The target is a bacterial acetyl-coenzyme A synthetase, possibly just one domain of it.

Target sequence: MDEDGYFWFVGRADDVIISAGYRIGPFEVESALLEHPAVLESAVVASPHPERGAIVKAFVRLRPGVVPSEQLVRELQEHVKRTTAPYKYPREIEFVEDLPKTVSGKIRRVELRQREWERKGYRSSSS

Starting minibinder sequence: SYEIRRNVRRLYRNLGLNDRGVRRTARRYVDMIARAAARRDYETALVLLLELIDILIEALKTASDDDKRKIRRIIRILQQLTGVVQDAEEQ

Structure prediction before any mutation:
């Protein structure tokens, strides 16, 4: 274990997604997506769902030259199922040109989640 | 597994849907979930729980108002059972 403070799921536990009662770690899903050759980077957040509470949603930046398609969405979903578990796949994938980042280059997942909740008509809990 | 059996009993008490096709399907899935959980096959139980939740969410689209209320209650119990089964699997 290295001295850089090896990634603790404690920080990821704060980001745990509960979908239809399943607890799913977004890091596990992000890592599985990054293993796919079409994927340049990914960010996984909870997206609201009226019956499940939330679903796993992935924002995916594709490598240059890769064309977004419904076929590619299904391919990525099956890849995550095989890499993790049949119930841990992102139910929604949105292809994006870029992801919001801090000045240090870290993806701003809280901002993505917040935009997603507002976009789907849910109120922000902390304002 | 006491918590699992308790929630399975709650499911059986709530399967009185008016739509006979949905009722039959839900009962079949609850039977399979109960058998998988009884043999401690929690991965299979979790897959079946997910499948039944998906089926019931789809059924909501065309259900009567009375069955919608009943289906939503079943979904809530299924979600509670899912958490309990996942806890058991992680031990």
């Amino acid at each position: 274990m290295d001295e850089d403070g090896y990634f603790w799921f404690v920080g990821r536990a704060d980001d745990v997604i509960i979908s239809a009662g399943y607890r799913i770690g977004p890091f596990e899903v992000e890592s599985a997506l990054l293993e796919h050759p079409a994927v340049l980077e990914s960010a996984v957040v909870a997206s609201p769902h009226p019956e499940r509470g939330a679903i796993v949603k992935a924002f995916v930046r594709l490598r240059p030259g890769v064309v977004p398609s419904e076929q590619l969405v299904r391919e990525l979903q099956e890849h995550v199922k095989r890499t993790t578990a049949p119930y841990k796949y992102p139910r929604e994938i949105e292809f994006v040109e870029d992801l919001p980042k801090t000045v240090s280059g870290k993806i701003r997942r809280v901002e993505l989640r917040q935009r997603e909740w507002e976009r789907k008509g849910y109120r922000s809990s902390s304002s | 597994s006491y918590e699992i059996r308790r929630n399975v009993r709650r499911l059986y008490r709530n399967l009185g849907l008016n739509d006979r096709g949905v009722r039959r399907t839900a009962r079949r899935y609850v039977d399979m979930i109960a058998r998988a959980a009884a043999r401690r096959d929690y991965e299979t139980a979790l897959v079946l729980l997910l499948e039944l939740i998906d089926i019931l969410i789809e059924a909501l689209k065309t259900a009567s108002d009375d069955d919608k209320r009943k289906i939503r209650r079943i979904i809530r119990i299924l979600q509670q059972l899912t958490g309990v089964v996942q806890d058991a699997e992680e031990q």

All structures and outcomes here are computed predictions, untested by experiment.

The first candidate changes the binder's isoleucine 53 to tyrosine and glutamate 89 to alanine, which is predicted to weaken the interface. On helix 3, Tyr53 keeps isoleucine's contact with target Ala20, hydrogen bonds to its backbone and reaches target Tyr22. However, binder Gln79 loses its hydrogen bond to the backbone of target Glu51, so the ring may disturb its neighbours. Position 89 only grazed target Tyr87. The starting design remains the template, the best design so far, on which each candidate is built.

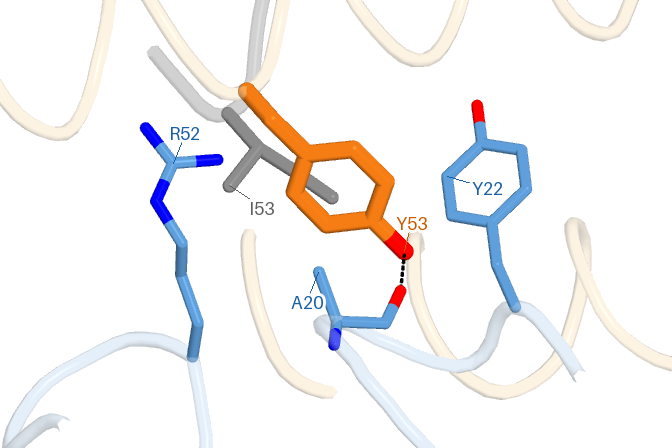
Isoleucine 53 to tyrosine near target Ala20, Tyr22 and Arg52, with the old side chain gray, the new one orange and the target blue. Each close-up shows one of several predicted models, with close polar atoms joined by dashes; the discussion ignores those that don't recur across predictions.

For asparagine 7 to leucine with aspartate 87 to tryptophan, the prediction is that binding goes up. Position 7, on helix 1, has no lasting target contact either way. On helix 4, Trp87 gives up a salt bridge to target Arg23 and only brushes it, while the backbone of binder Gly83 gains a hydrogen bond to that arginine. Arg23 may settle into a better position, though neither change can be credited alone. Both enter the template.

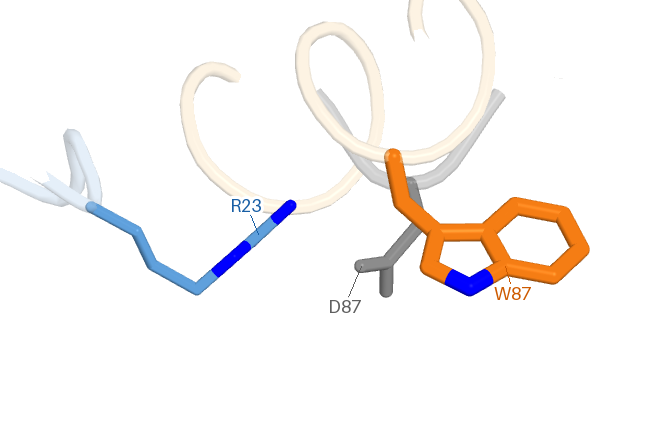
Aspartate 87 to tryptophan beside target Arg23.

If leucine 50 goes to phenylalanine and isoleucine 53 to valine, binding is likely to be poorer. Phe50 keeps leucine's contacts with target Tyr22 and Tyr87 and extends to Pro86, Tyr89 and Arg91, while the shorter Val53 nearly loses target Ala20. The ring may crowd the site, or valine may leave a gap. The template stays.

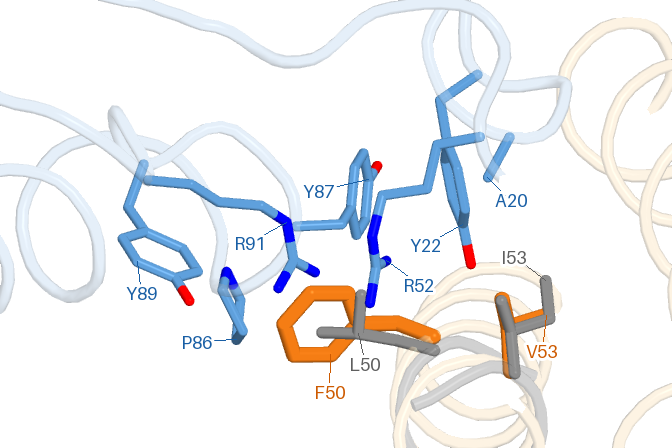
Leucine 50 to phenylalanine and isoleucine 53 to valine among target Ala20, Tyr22, Pro86 and Tyr87.

With glutamine 79 to serine and threonine 82 to serine, predicted affinity is gained. Gln79 hydrogen bonded to the backbone of target Glu51, whereas Ser79 bonds to that of Ala20, a residue both side chains touch. Ser82 keeps threonine's contacts with target Gly21 and Tyr22. Small polar side chains plausibly let helix 4 nestle against this loop, where alanine and glycine leave the backbone accessible. Both changes are carried forward.

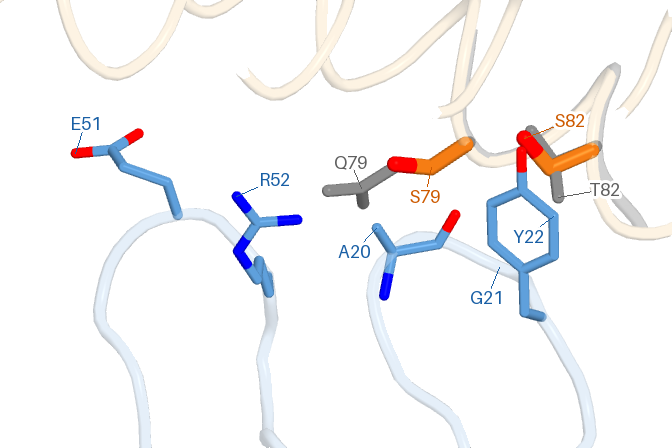
Glutamine 79 and threonine 82, each changed to serine, near target Ala20, Gly21, Tyr22 and Glu51.

Glycine 83 to leucine with glutamate 90 to threonine has a predicted consequence for complex formation: a loss. Leu83 leans against target Arg23 but lacks glycine's backbone hydrogen bond to it, and Thr90 gives up glutamate's salt bridge to the same residue. Nonpolar contact seems a poor replacement for polar partners around this positive charge. The template is unchanged.

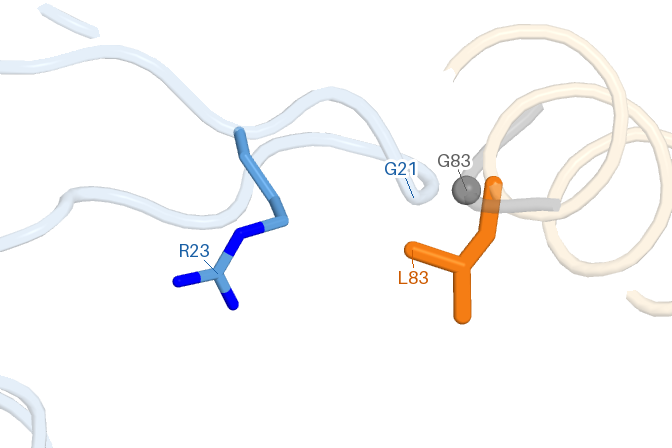
Glycine 83 to leucine beside target Gly21 and Arg23.

The model says valine 47 to isoleucine with glutamate 89 to lysine leaves the interface about as strong. Either branched side chain at 47 rests on target Pro86. Position 89 makes no sustained contact, which probably explains why reversing its charge is tolerated. Neither change is kept.

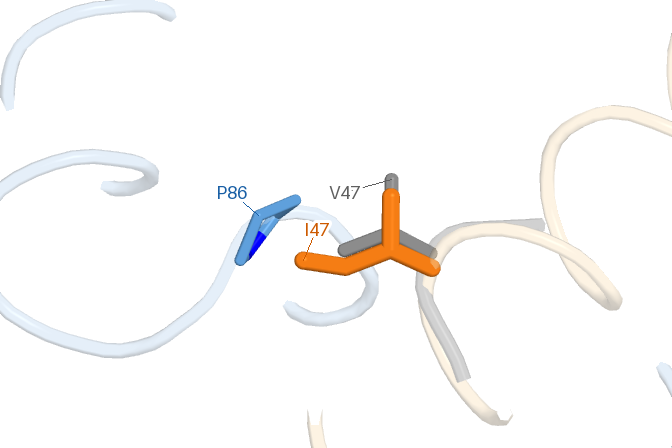
Valine 47 to isoleucine against target Pro86.

For aspartate 54 to methionine with glutamate 90 to leucine, predicted binding is sharply down. The binder can no longer be placed reliably on the target. In the template, Asp54 forms salt bridges with target Arg52 and Arg91, and Glu90 with Arg23. Neutral, greasy side chains cannot balance these charges, a likely reason for the drop. The template holds.

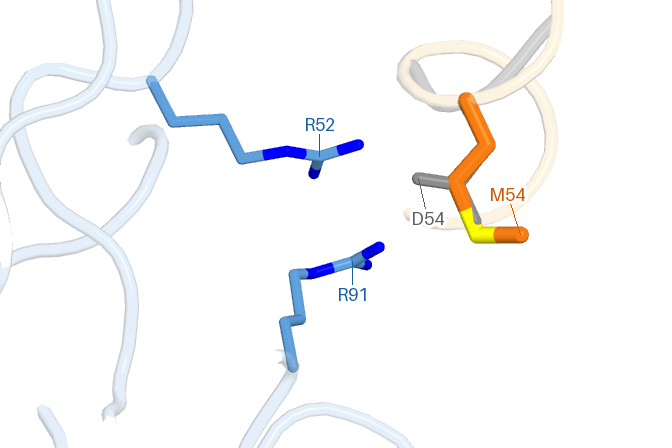
Aspartate 54 to methionine, laid onto the template's pose beside target Arg52 and Arg91.

If arginine 39 becomes asparagine and valine 47 becomes isoleucine, binding is expected to be comparable. Position 39, on helix 2, makes no regular target contact, and Ile47 again meets target Pro86. The extra carbon appears to add little, and the template is retained.

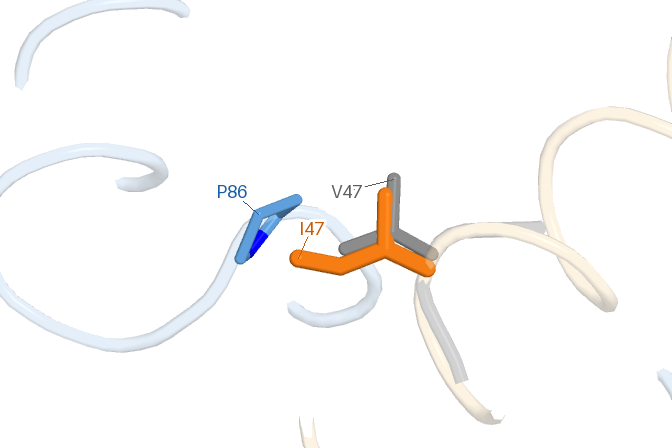
Valine 47 to isoleucine next to target Pro86.

With leucine 46 to isoleucine and leucine 50 to histidine, predicted affinity is neither gained nor lost. Ile46 still lies against target Tyr22 and Tyr87. His50 keeps Tyr87 but trades Tyr22 and Pro86 for Ala20. Both positions lose their backbone hydrogen bonds to Tyr22, and binder Ser82 and Gly83 lose contacts too. Binder Val47 and Gln86 newly touch target Tyr87 and Tyr22 respectively, which may compensate, though the contacts do not fully explain the tie. The template stays.

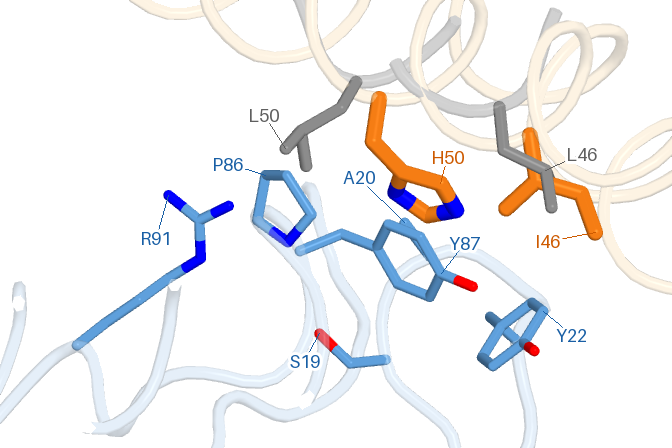
Leucine 46 to isoleucine and leucine 50 to histidine near target Ala20, Tyr22, Pro86 and Tyr87.

Serine 79 to leucine with glycine 83 to serine brings a large predicted loss in complex formation. Leu79 still touches target Ala20, but has no hydroxyl to bond to its backbone. Ser83 hydrogen bonds to target Arg23, replacing the bond from glycine's backbone, and binder Arg72 lies less snugly against target Glu51. Added bulk may push helix 4 outward. Both changes are dropped.

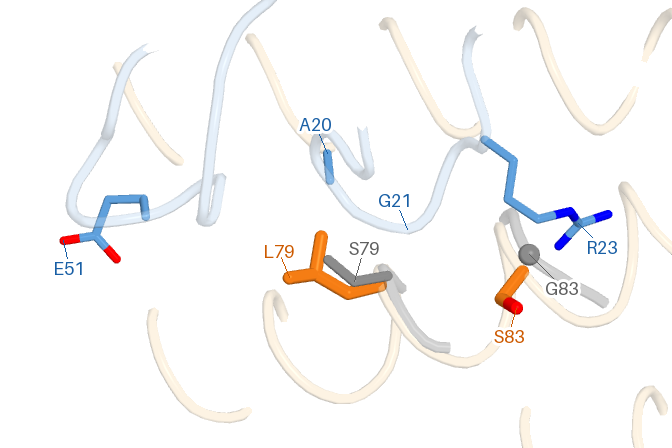
Serine 79 to leucine and glycine 83 to serine facing target Ala20, Gly21, Arg23 and Glu51.

The model says isoleucine 57 to lysine with serine 82 to alanine greatly weakens the interface. No dependable bound arrangement emerges. Ile57 had rested against target His49, Glu51 and Arg52, where lysine would trade a compact hydrophobic contact for a positive charge near an arginine. Ala82 removes a hydroxyl beside target Gly21 and Tyr22. Either could be responsible, and the template stands.

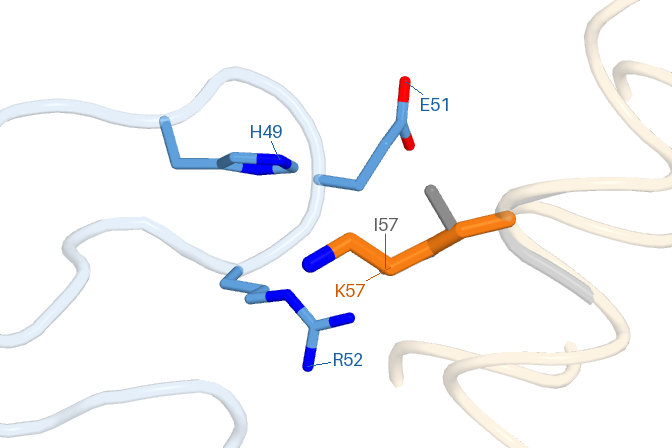
Isoleucine 57 to lysine, overlaid on the template's pose with target His49, Glu51 and Arg52.

For arginine 72 to histidine with glutamine 86 to isoleucine, computed binding is far down. The binder's placement becomes uncertain. Histidine is shorter and mostly neutral, so it is unlikely to sustain Arg72's salt bridge to target Glu51. Isoleucine's side chain cannot reproduce Gln86's hydrogen bond to the backbone of target Arg23. Neither change is adopted.

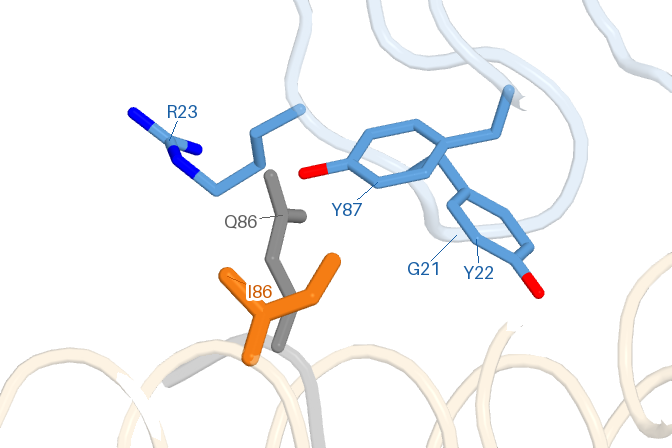
Glutamine 86 to isoleucine near target Gly21, Tyr22, Arg23 and Tyr87.

If isoleucine 53 goes to leucine and serine 82 to lysine, binding is likely to be much poorer. Again the model cannot settle on a placement. Leucine branches differently from the isoleucine that touched target Ala20, and a long, charged lysine may not fit where serine met target Gly21 and Tyr22. The template is kept.

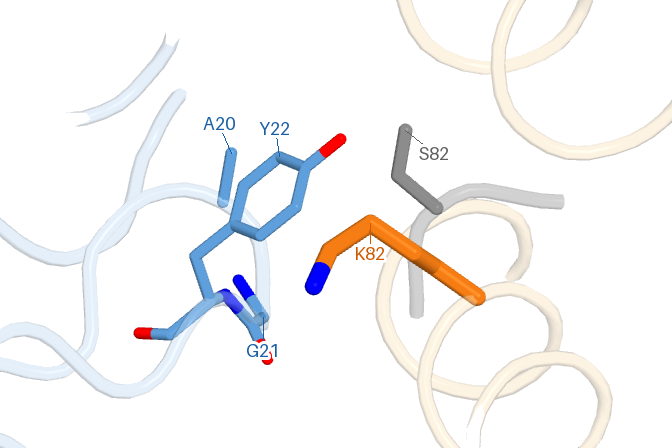
Serine 82 to lysine beside target Ala20, Gly21 and Tyr22.

With leucine 46 to phenylalanine and serine 82 to alanine, much predicted affinity is lost. Phe46 still meets target Tyr22 and Tyr87, but the backbone hydrogen bonds from binder positions 46 and 50 to Tyr22 disappear, as does that from Gly83 to target Arg23. Ala82 only skims the target loop, and binder Ile57 leaves target His49. The same hydrogen bonds were lost at no evident cost with Ile46 and His50, so they seem an incomplete explanation. Ala82 has now appeared in two steep declines, but never alone. The template remains.

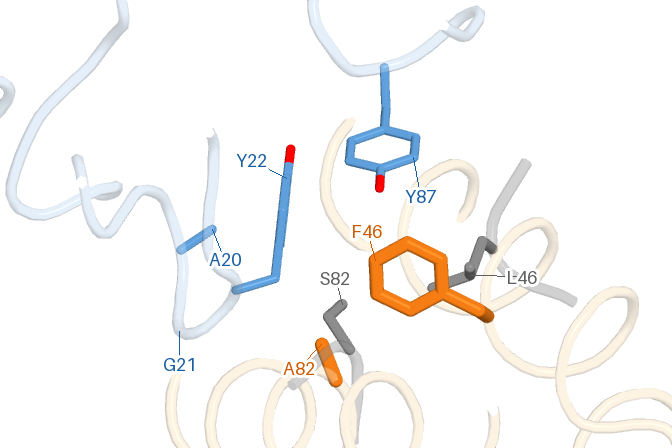
Leucine 46 to phenylalanine and serine 82 to alanine around target Ala20, Gly21, Tyr22 and Tyr87.

Leucine 49 to lysine with leucine 60 to serine yields a large predicted loss in complex formation. The bound position is left unresolved. Leu49 only grazed target Tyr22, while Leu60 lay against target Glu51. Such modest contacts hardly explain the drop, though the leucines may also help hold the binder's helices together. The template carries on.

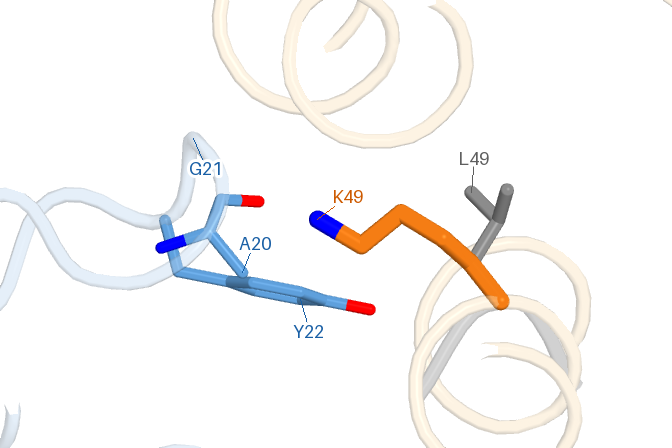
Leucine 49 to lysine, superimposed on the template's pose near target Ala20, Gly21 and Tyr22.

The model says isoleucine 53 to valine with aspartate 54 to glutamate weakens the interface severely. Glu54 preserves the salt bridges to target Arg52 and Arg91, but Val53 again draws back from target Ala20, and binder Ile57 loses target His49. The longer acid may shift helix 3, or the smaller valine may loosen it, so keeping the charge is apparently not enough. The changes are set aside.

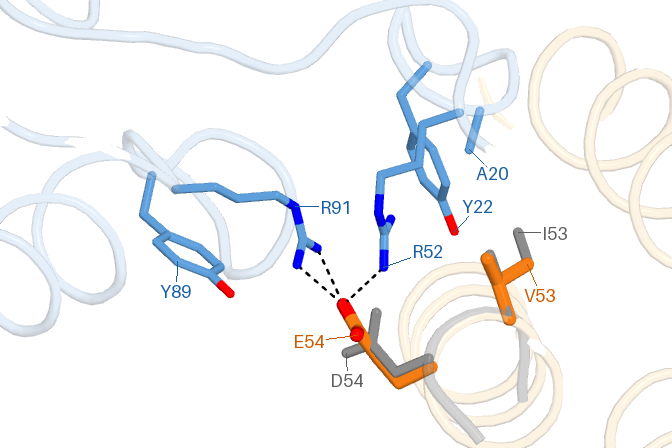
Aspartate 54 to glutamate and isoleucine 53 to valine near target Ala20, Arg52 and Arg91.

The best design overall is the fourth candidate, carrying asparagine 7 to leucine, glutamine 79 to serine, threonine 82 to serine and aspartate 87 to tryptophan. It is predicted to bind far better than the start, with a confidently modelled interface.

Final sequence: SYEIRRLVRRLYRNLGLNDRGVRRTARRYVDMIARAAARRDYETALVLLLELIDILIEALKTASDDDKRKIRRIIRILSQLSGVVQWAEEQ

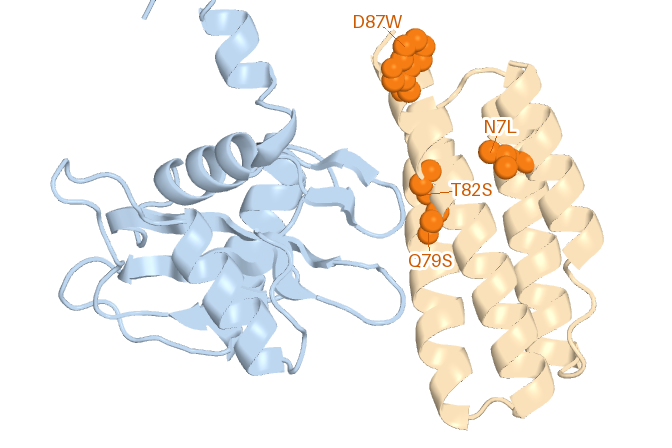
The final complex, with the target pale blue, the binder pale orange and side chains that differ from the start as orange spheres.

The predictions favor a binder that grips the target's Ala20 to Arg23 segment with helices 3 and 4. On helix 3, they favor medium-sized hydrophobic side chains: Leu46, Leu50 and valine or isoleucine at 47 against target Tyr22, Pro86 and Tyr87, Ile53 against Ala20, and Ile57 and Leu60 along the loop bearing Glu51. Histidine is tolerated at 50, at least alongside Ile46. On helix 4, they favor small residues close to the target, namely Ser79, Ser82 and Gly83, with Gln86 reaching the backbone of target Arg23. Complementary charges complete the site: binder Asp54 with target Arg52 and Arg91, Arg72 with Glu51, and Glu90 with Arg23.

Because the changes come in pairs, the cautions are inferences. The predictions argue against removing those charges, enlarging the small helix 4 residues, putting alanine at 82, replacing Ile53, placing phenylalanine at 46 or 50, or swapping Leu49, Ile57 or Leu60 for polar side chains. A close fit with well-placed polar partners appears to matter more to this target than additional contacts do.